Side-chain replacements in a nanobody against ribosomal protein bS20

The starting design was a nanobody modelled with all three CDR loops against the basic, largely helical surface of small ribosomal subunit protein bS20 from Myxococcia. Structures and outcomes alike came from computer prediction, with nothing measured.

Target: MANHKSALKRNRQNIKRREANRVLRSGMRTQLKKAREEIQKGGADWKEGEVKAAVRSLAAMAQKGILKRTTASRRISRLMKAANAS

Starting nanobody: QVQLVESGGGLVQSGDSLRLSCTASGRISDFFGMGWYRQAPGKRRELVADIILGGFTHYADSVKGRFTISRDNTKDTVYLQMNSLKPEDTAVYYCNAESLDDDDSYWGKGTQVTVSS

Structure prediction before any mutation:
């Protein structure tokens, strides 16, 4: 009987964690789309605006373990290069 | 699950052109990027070209000026136009797509390109 209550609590915590991660990923997706639009307009600066916010979001996702650090680092580098070339 | 289907490979002679296509089962605007890798026998898979965030391209030094990557979002398709082909370009060419919001990536089965001298 005690095992049922503990299992139910752990299941509710797992669901809440998965939902929180989905919200964080959705926010990062939105930020990356905004950065894309800014780069496509030209004159983007990775030190400002939506590109900067996207860089910070990628770094934050790596810190939280939602992205691998190597993936985040590579995407940050490419995003900065895209902004500099615009 | 995203599926990638490559086409356009074949046997050609040095100096010829080929155009590879890669069609995704999902919307390609939802990826961080798409691109082409190649692997020759006994060698490591290497990046050939990619296109990220809907417009920014990058090319391997060995293909710059000869290959052009492009995309058509309405067909969910990425193209690799390969001009002035050399025997060194002989490889299996793989389409790759990177998910926008996680570490997932997807690979096609590959298409063979063979360039005879």
């Amino acid at each position: 009987m005690a095992n049922h209550k503990s299992a139910l609590k752990r299941n509710r915590q797992n669901i809440k964690r998965r939902e929180a991660n989905r919200v964080l990923r959705s926010g990062m997706r939105t930020q990356l789309k905004k950065a894309r639009e800014e780069i496509q307009k030209g004159g983007a600066d990775w030190k400002e605006g939506e590109v900067k916010a996207a860089v910070r979001s990628l770094a934050a996702m790596a810190q939280k373990g939602i992205l691998k650090r190597t993936t985040a680092s590579r995407r940050i580098s490419r995003l900065m290069k895209a902004a500099n070339a615009s | 699950q995203v599926q990638l289907v490559e086409s356009g490979g074949g046997l050609v002679q040095s100096g010829d052109s080929l155009r590879l296509s890669c069609t995704a089962s999902g919307r390609i605007s939802d990826f961080f990027g798409m691109g082409w890798y190649r692997q020759a026998p006994g060698k490591r898979r290497e990046l050939v070209a990619d296109i990220i965030l809907g417009g920014f391209t990058h090319y391997a030094d060995s293909v710059k000026g000869r290959f052009t990557i492009s995309r058509d979002n309405t067909k969910d398709t990425v193209y690799l136009q390969m001009n002035s082909l050399k025997p060194e370009d002989t490889a299996v060419y793989y389409c790759n797509a990177e998910s926008l919001d996680d570490d997932d990536s997807y690979w096609g089965k590959g298409t063979q390109v063979t360039v005879s001298s």

Numbering is sequential along each chain, not by an antibody scheme. The binder's D30, D50, E98 and D101 formed salt bridges with target lysine and arginines, while F32, I52, L53, F56 and L100 lay against the helices. Below, replaced residues are always the binder's, and their partners the target's.

The first mutant combined F56Y, D103S and S105D. F56 had touched A82, D103 had met L67, K68 and T71, and S105 had no steady partner. It was predicted to be a stronger binder than the start and became the best design so far. Y56 also reached K81 and A85, S103 kept a hydrogen bond to the K68 backbone, and D105 stayed unengaged. Wider helix coverage may have helped.

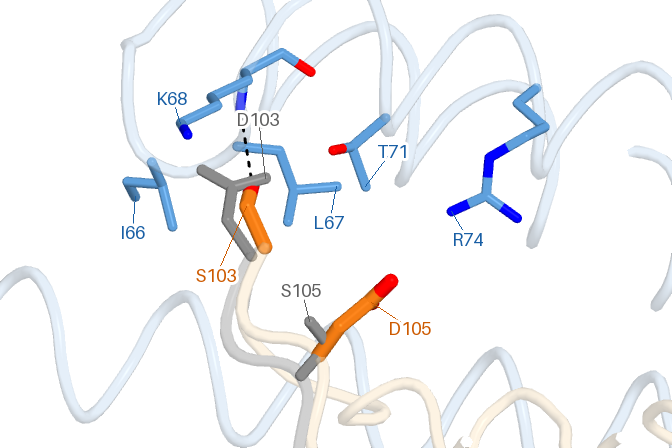
D103S and S105D near K68, T71 and R74, with old side chains gray, new ones orange and target residues blue. Throughout, dashed lines are the polar contacts of just the one model drawn; only those that persist from model to model count as bonds in the text.

Next came S29D and S99G, where the serines' backbones had hydrogen-bonded to R36 and R75, respectively. Predicted binding was tighter, and both were carried forward. Those bonds survived and D29 added a salt bridge with R36, plausibly a benefit on so positive a surface.

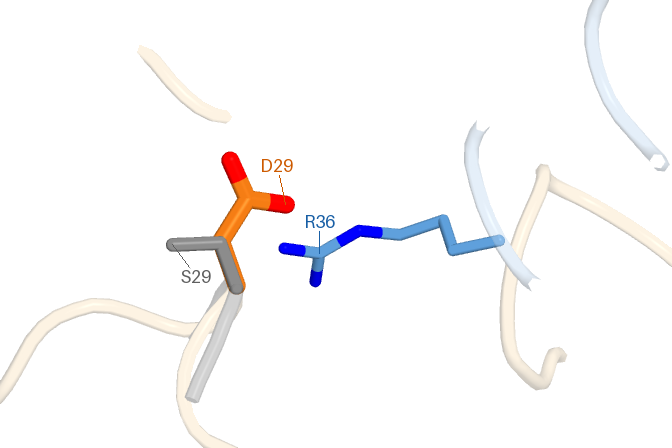
S29D beside R36.

E98K, D101Y and S103Q followed. E98 had paired with R74, R75 and R78, D101 had touched R25 and R29, and S103 had met K68 and T71. This mutant performed far worse in the prediction and was dropped. It docked differently, with Y101 by M80 and Q103 by S73. The arginines probably repelled K98.

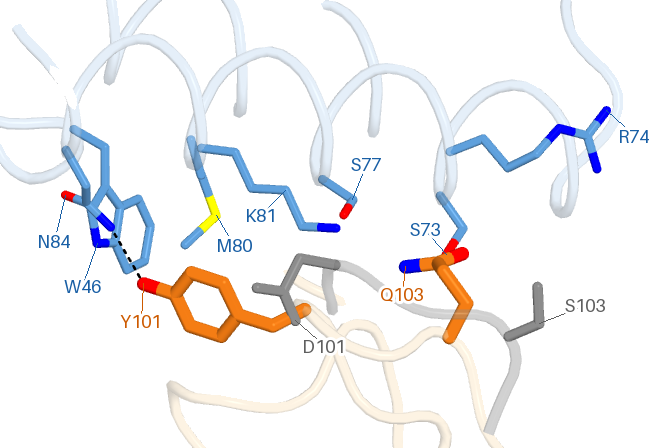
D101Y and S103Q near S73, M80 and N84, with the old binder overlaid on the new pose.

F32M and S103Y altered residues resting on R75 and R78, and on K68 and T71, respectively. The computed effect was strongly unfavorable. No reliable pose emerged, so contacts could not explain it.

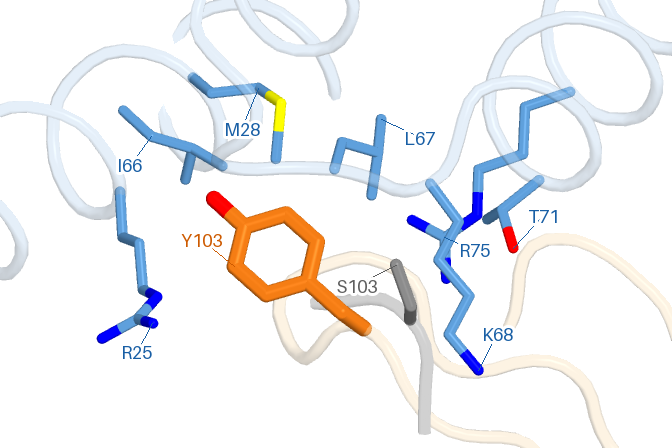
S103Y near I66, L67 and K68.

D29Y and D105E changed the partner of R36 and a residue that only grazed R74. The modelled complex weakened. Y29 still hydrogen-bonded to R36 and E105 paired with R74, but the salt bridges from D29 to R36 and from E98 to R78 disappeared, perhaps outweighing that gain.

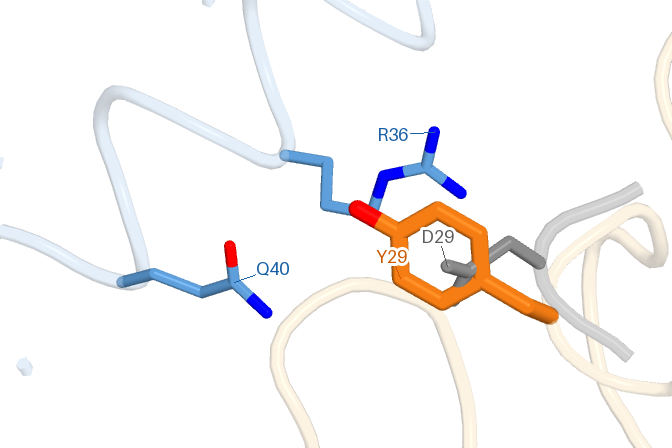
D29Y near R36 and Q40.

I52L, L100W and D101Y were tried together. I52 had rested on R78, L100 on R29, L32 and K33, and D101 on R25 and R29. They were predicted to destabilize the complex greatly. The pose shifted: W100 reached R36 and L79, Y101 took over the old partners of L100, and D29 lost R36. The rings may have been too bulky for the original fit.

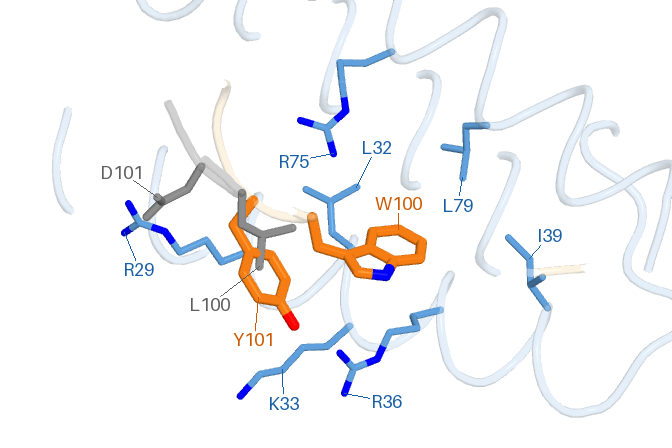
L100W and D101Y near R29, L32, K33 and L79.

G99L and D102L replaced residues whose backbones hydrogen-bonded to R75. The mutant was a much weaker predicted binder than the best design so far. L99 kept its bond, while L102 gave it up and settled against M28, M61 and L67. Contacts made by D29, Y56 and D101 were lost, suggesting that the loop changes disturbed the wider interface.

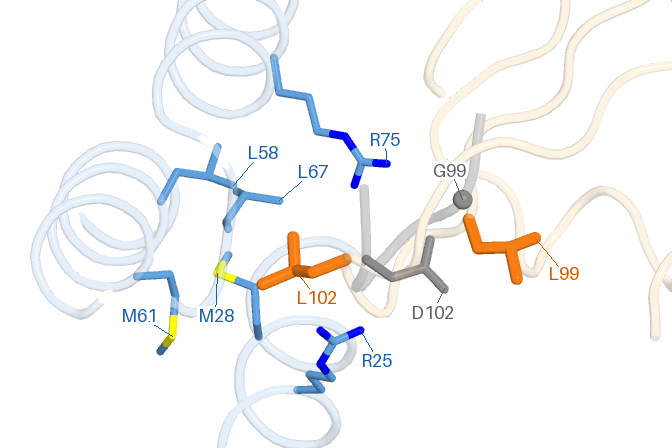
G99L and D102L near M28, M61, L67 and R75.

The next mutant carried G54D, G99R and D101F. G54 had skimmed R36, I39 and Q40, G99 had bonded to R75, and D101 had touched R25 and R29. It was expected to bind far less tightly. D54 leaned on R36, R99 kept the backbone bond, and F101 added M28 and M61. D29 lost its bonds to R36, possibly displaced by D54, and extra positive charge probably suited this surface poorly.

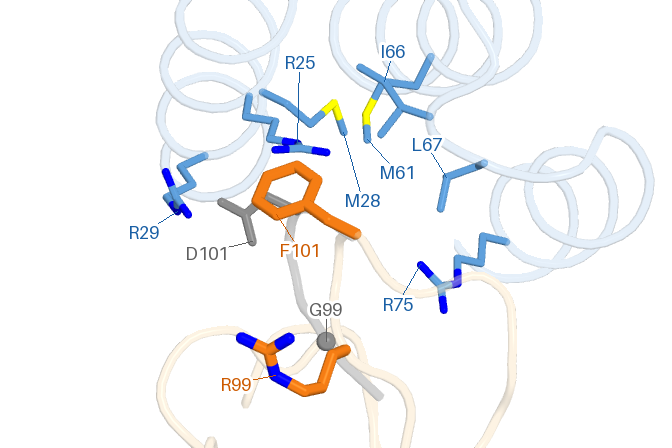
G99R and D101F near R25, M28, R29 and R75.

Y56F and D102Y changed the contact with K81, A82 and A85 and a backbone link to R75. Computed performance was far worse. F56 touched I39 and A82, while Y102 spread over residues including L24, M28 and L67. S103 lost its bond to K68, so the large ring may have pushed its neighbor out of place.

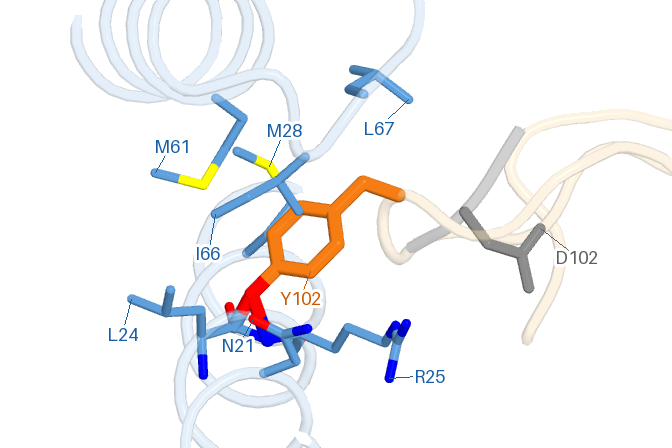
D102Y near L24, M28, M61 and L67.

D50G, I52L and G54M all fell in CDR2, where D50 had paired with R78, I52 had lain against it, and G54 had brushed the helix around R36. The prediction was strongly unfavorable, with no trustworthy pose. Removing the acid facing R78 was one possible cause.

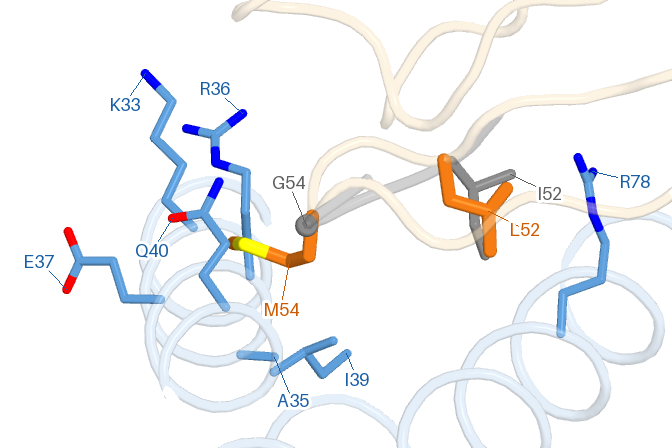
I52L and G54M near R36, I39 and R78, overlaid on the earlier pose.

D50R, G54E and D102Y involved the R78 salt bridge, the glycine near R36 and a backbone bond to R75. The modelled complex weakened greatly, and its pose was uncertain. R50 would be expected to repel R78, though its share of the loss was unknown.

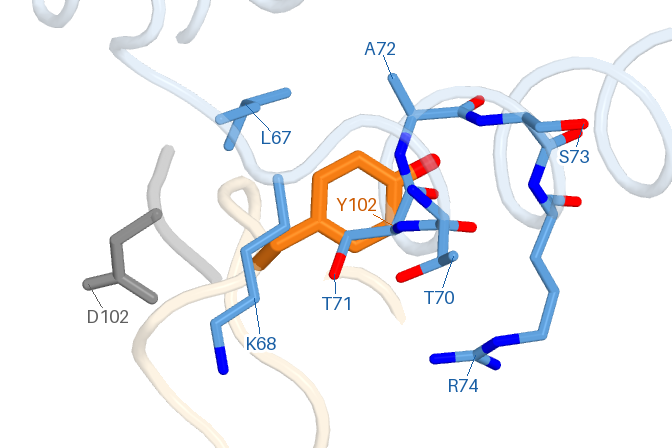
D102Y near K68, T71 and R74, overlaid on the earlier pose.

G54Y and D102A again changed the glycine near R36 and a backbone partner of R75. They were predicted to be severely destabilizing, and gave no dependable pose. Every mutant replacing G54 had fared far worse, hinting at little room there, although it was never changed alone.

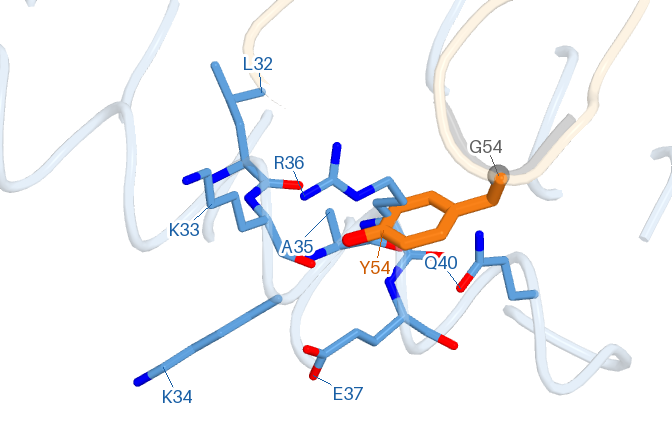
G54Y near K33, R36 and Q40, overlaid on the earlier pose.

D29S and D102G removed aspartates bonded to R36 and, through the backbone, R75. The result was a weaker predicted binder. S29 kept only the backbone bond, G102 made just glancing contacts, and E98 lost R78. Lost charge and a floppier loop could both have contributed.

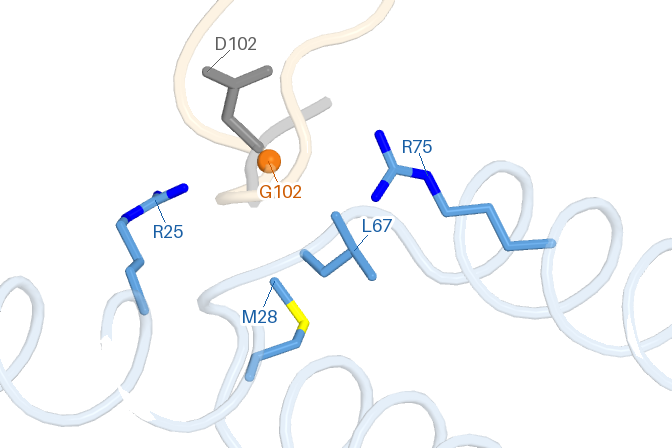
D102G near R25, M28, L67 and R75.

D29E and S103N lengthened the residues facing R36, and K68 and T71, respectively. This mutant was expected to bind less tightly. N103 bonded to the I66 and K68 backbones but left T71, and E29 formed no salt bridge. Side-chain length seemed to matter as well as charge.

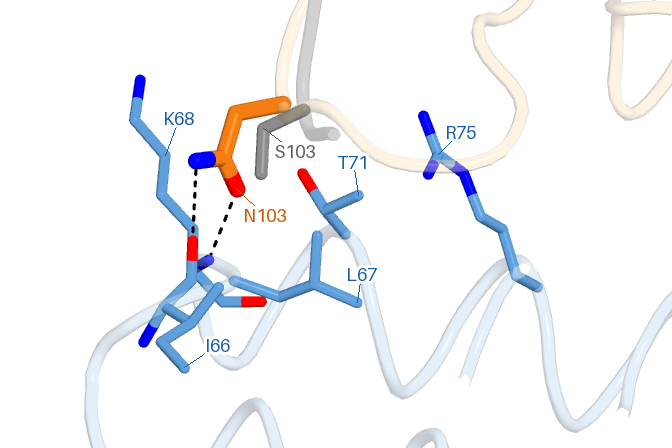
S103N near I66, K68 and T71.

D50E and D102T changed the acid paired with R78 and a backbone partner of R75. The mutant performed better in the model and became the best design so far. Both interactions persisted, so the contacts did not explain the gain.

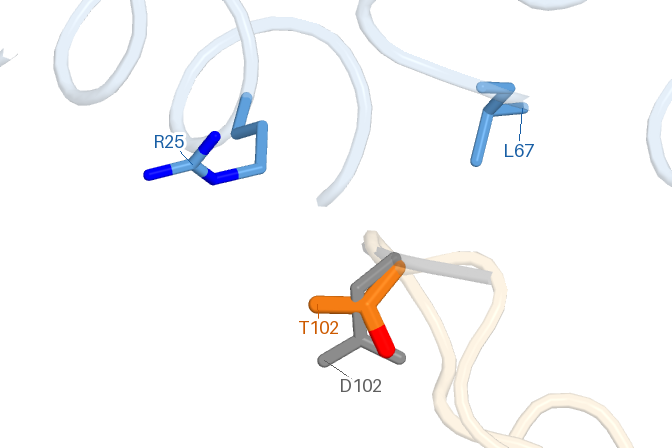
D102T near R25 and L67.

F32D and E98T replaced the ring on R75 and R78 and the acid bridging R74, R75 and R78. The predicted effect was unfavorable. D32 paired with R75 and T98 hydrogen-bonded to R78, but the pose shifted and Y56 left A82. The new bonds apparently could not replace the ring and the central glutamate.

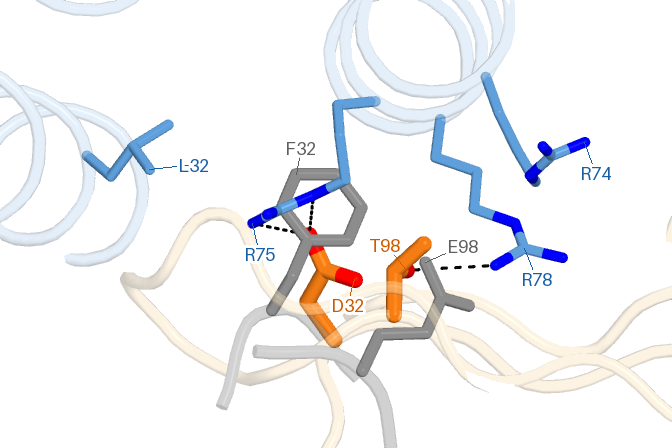
F32D and E98T near R74, R75 and R78.

The best design overall carried S29D, D50E, F56Y, S99G, D102T, D103S and S105D. It was predicted to bind far better than the start, with a confidently modelled interface, although in that model D29 touched R36 without the salt bridge.

Final sequence: QVQLVESGGGLVQSGDSLRLSCTASGRIDDFFGMGWYRQAPGKRRELVAEIILGGYTHYADSVKGRFTISRDNTKDTVYLQMNSLKPEDTAVYYCNAEGLDTSDDYWGKGTQVTVSS

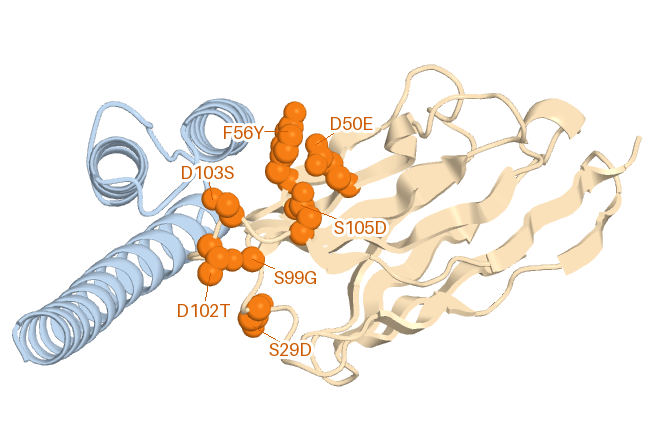
The final complex, with the target pale blue, the binder pale orange and side chains differing from the start as orange spheres.

Since replacements always came in groups, preferences at single positions remain inferences. The predictions favor acids facing the target's basic residues: the binder's E98 at R74, R75 and R78, E50 at R78, D30 at R29 and K33, D101 at R29, and D29 near R36. They favor hydrophobic or aromatic side chains along the helices, with F32 and I52 on R78, L53 on R36, L100 on L32, and Y56 by A82. Compact residues suit the rest: glycine at binder positions 54 and 99, threonine at 102 and serine at 103, preserving CDR3's backbone bonds to R75 and its hold on K68. They disfavor added positive charge, stripping the acid from 50 or 98, and bulky replacements at 54 or from 99 to 103, even where those make new contacts.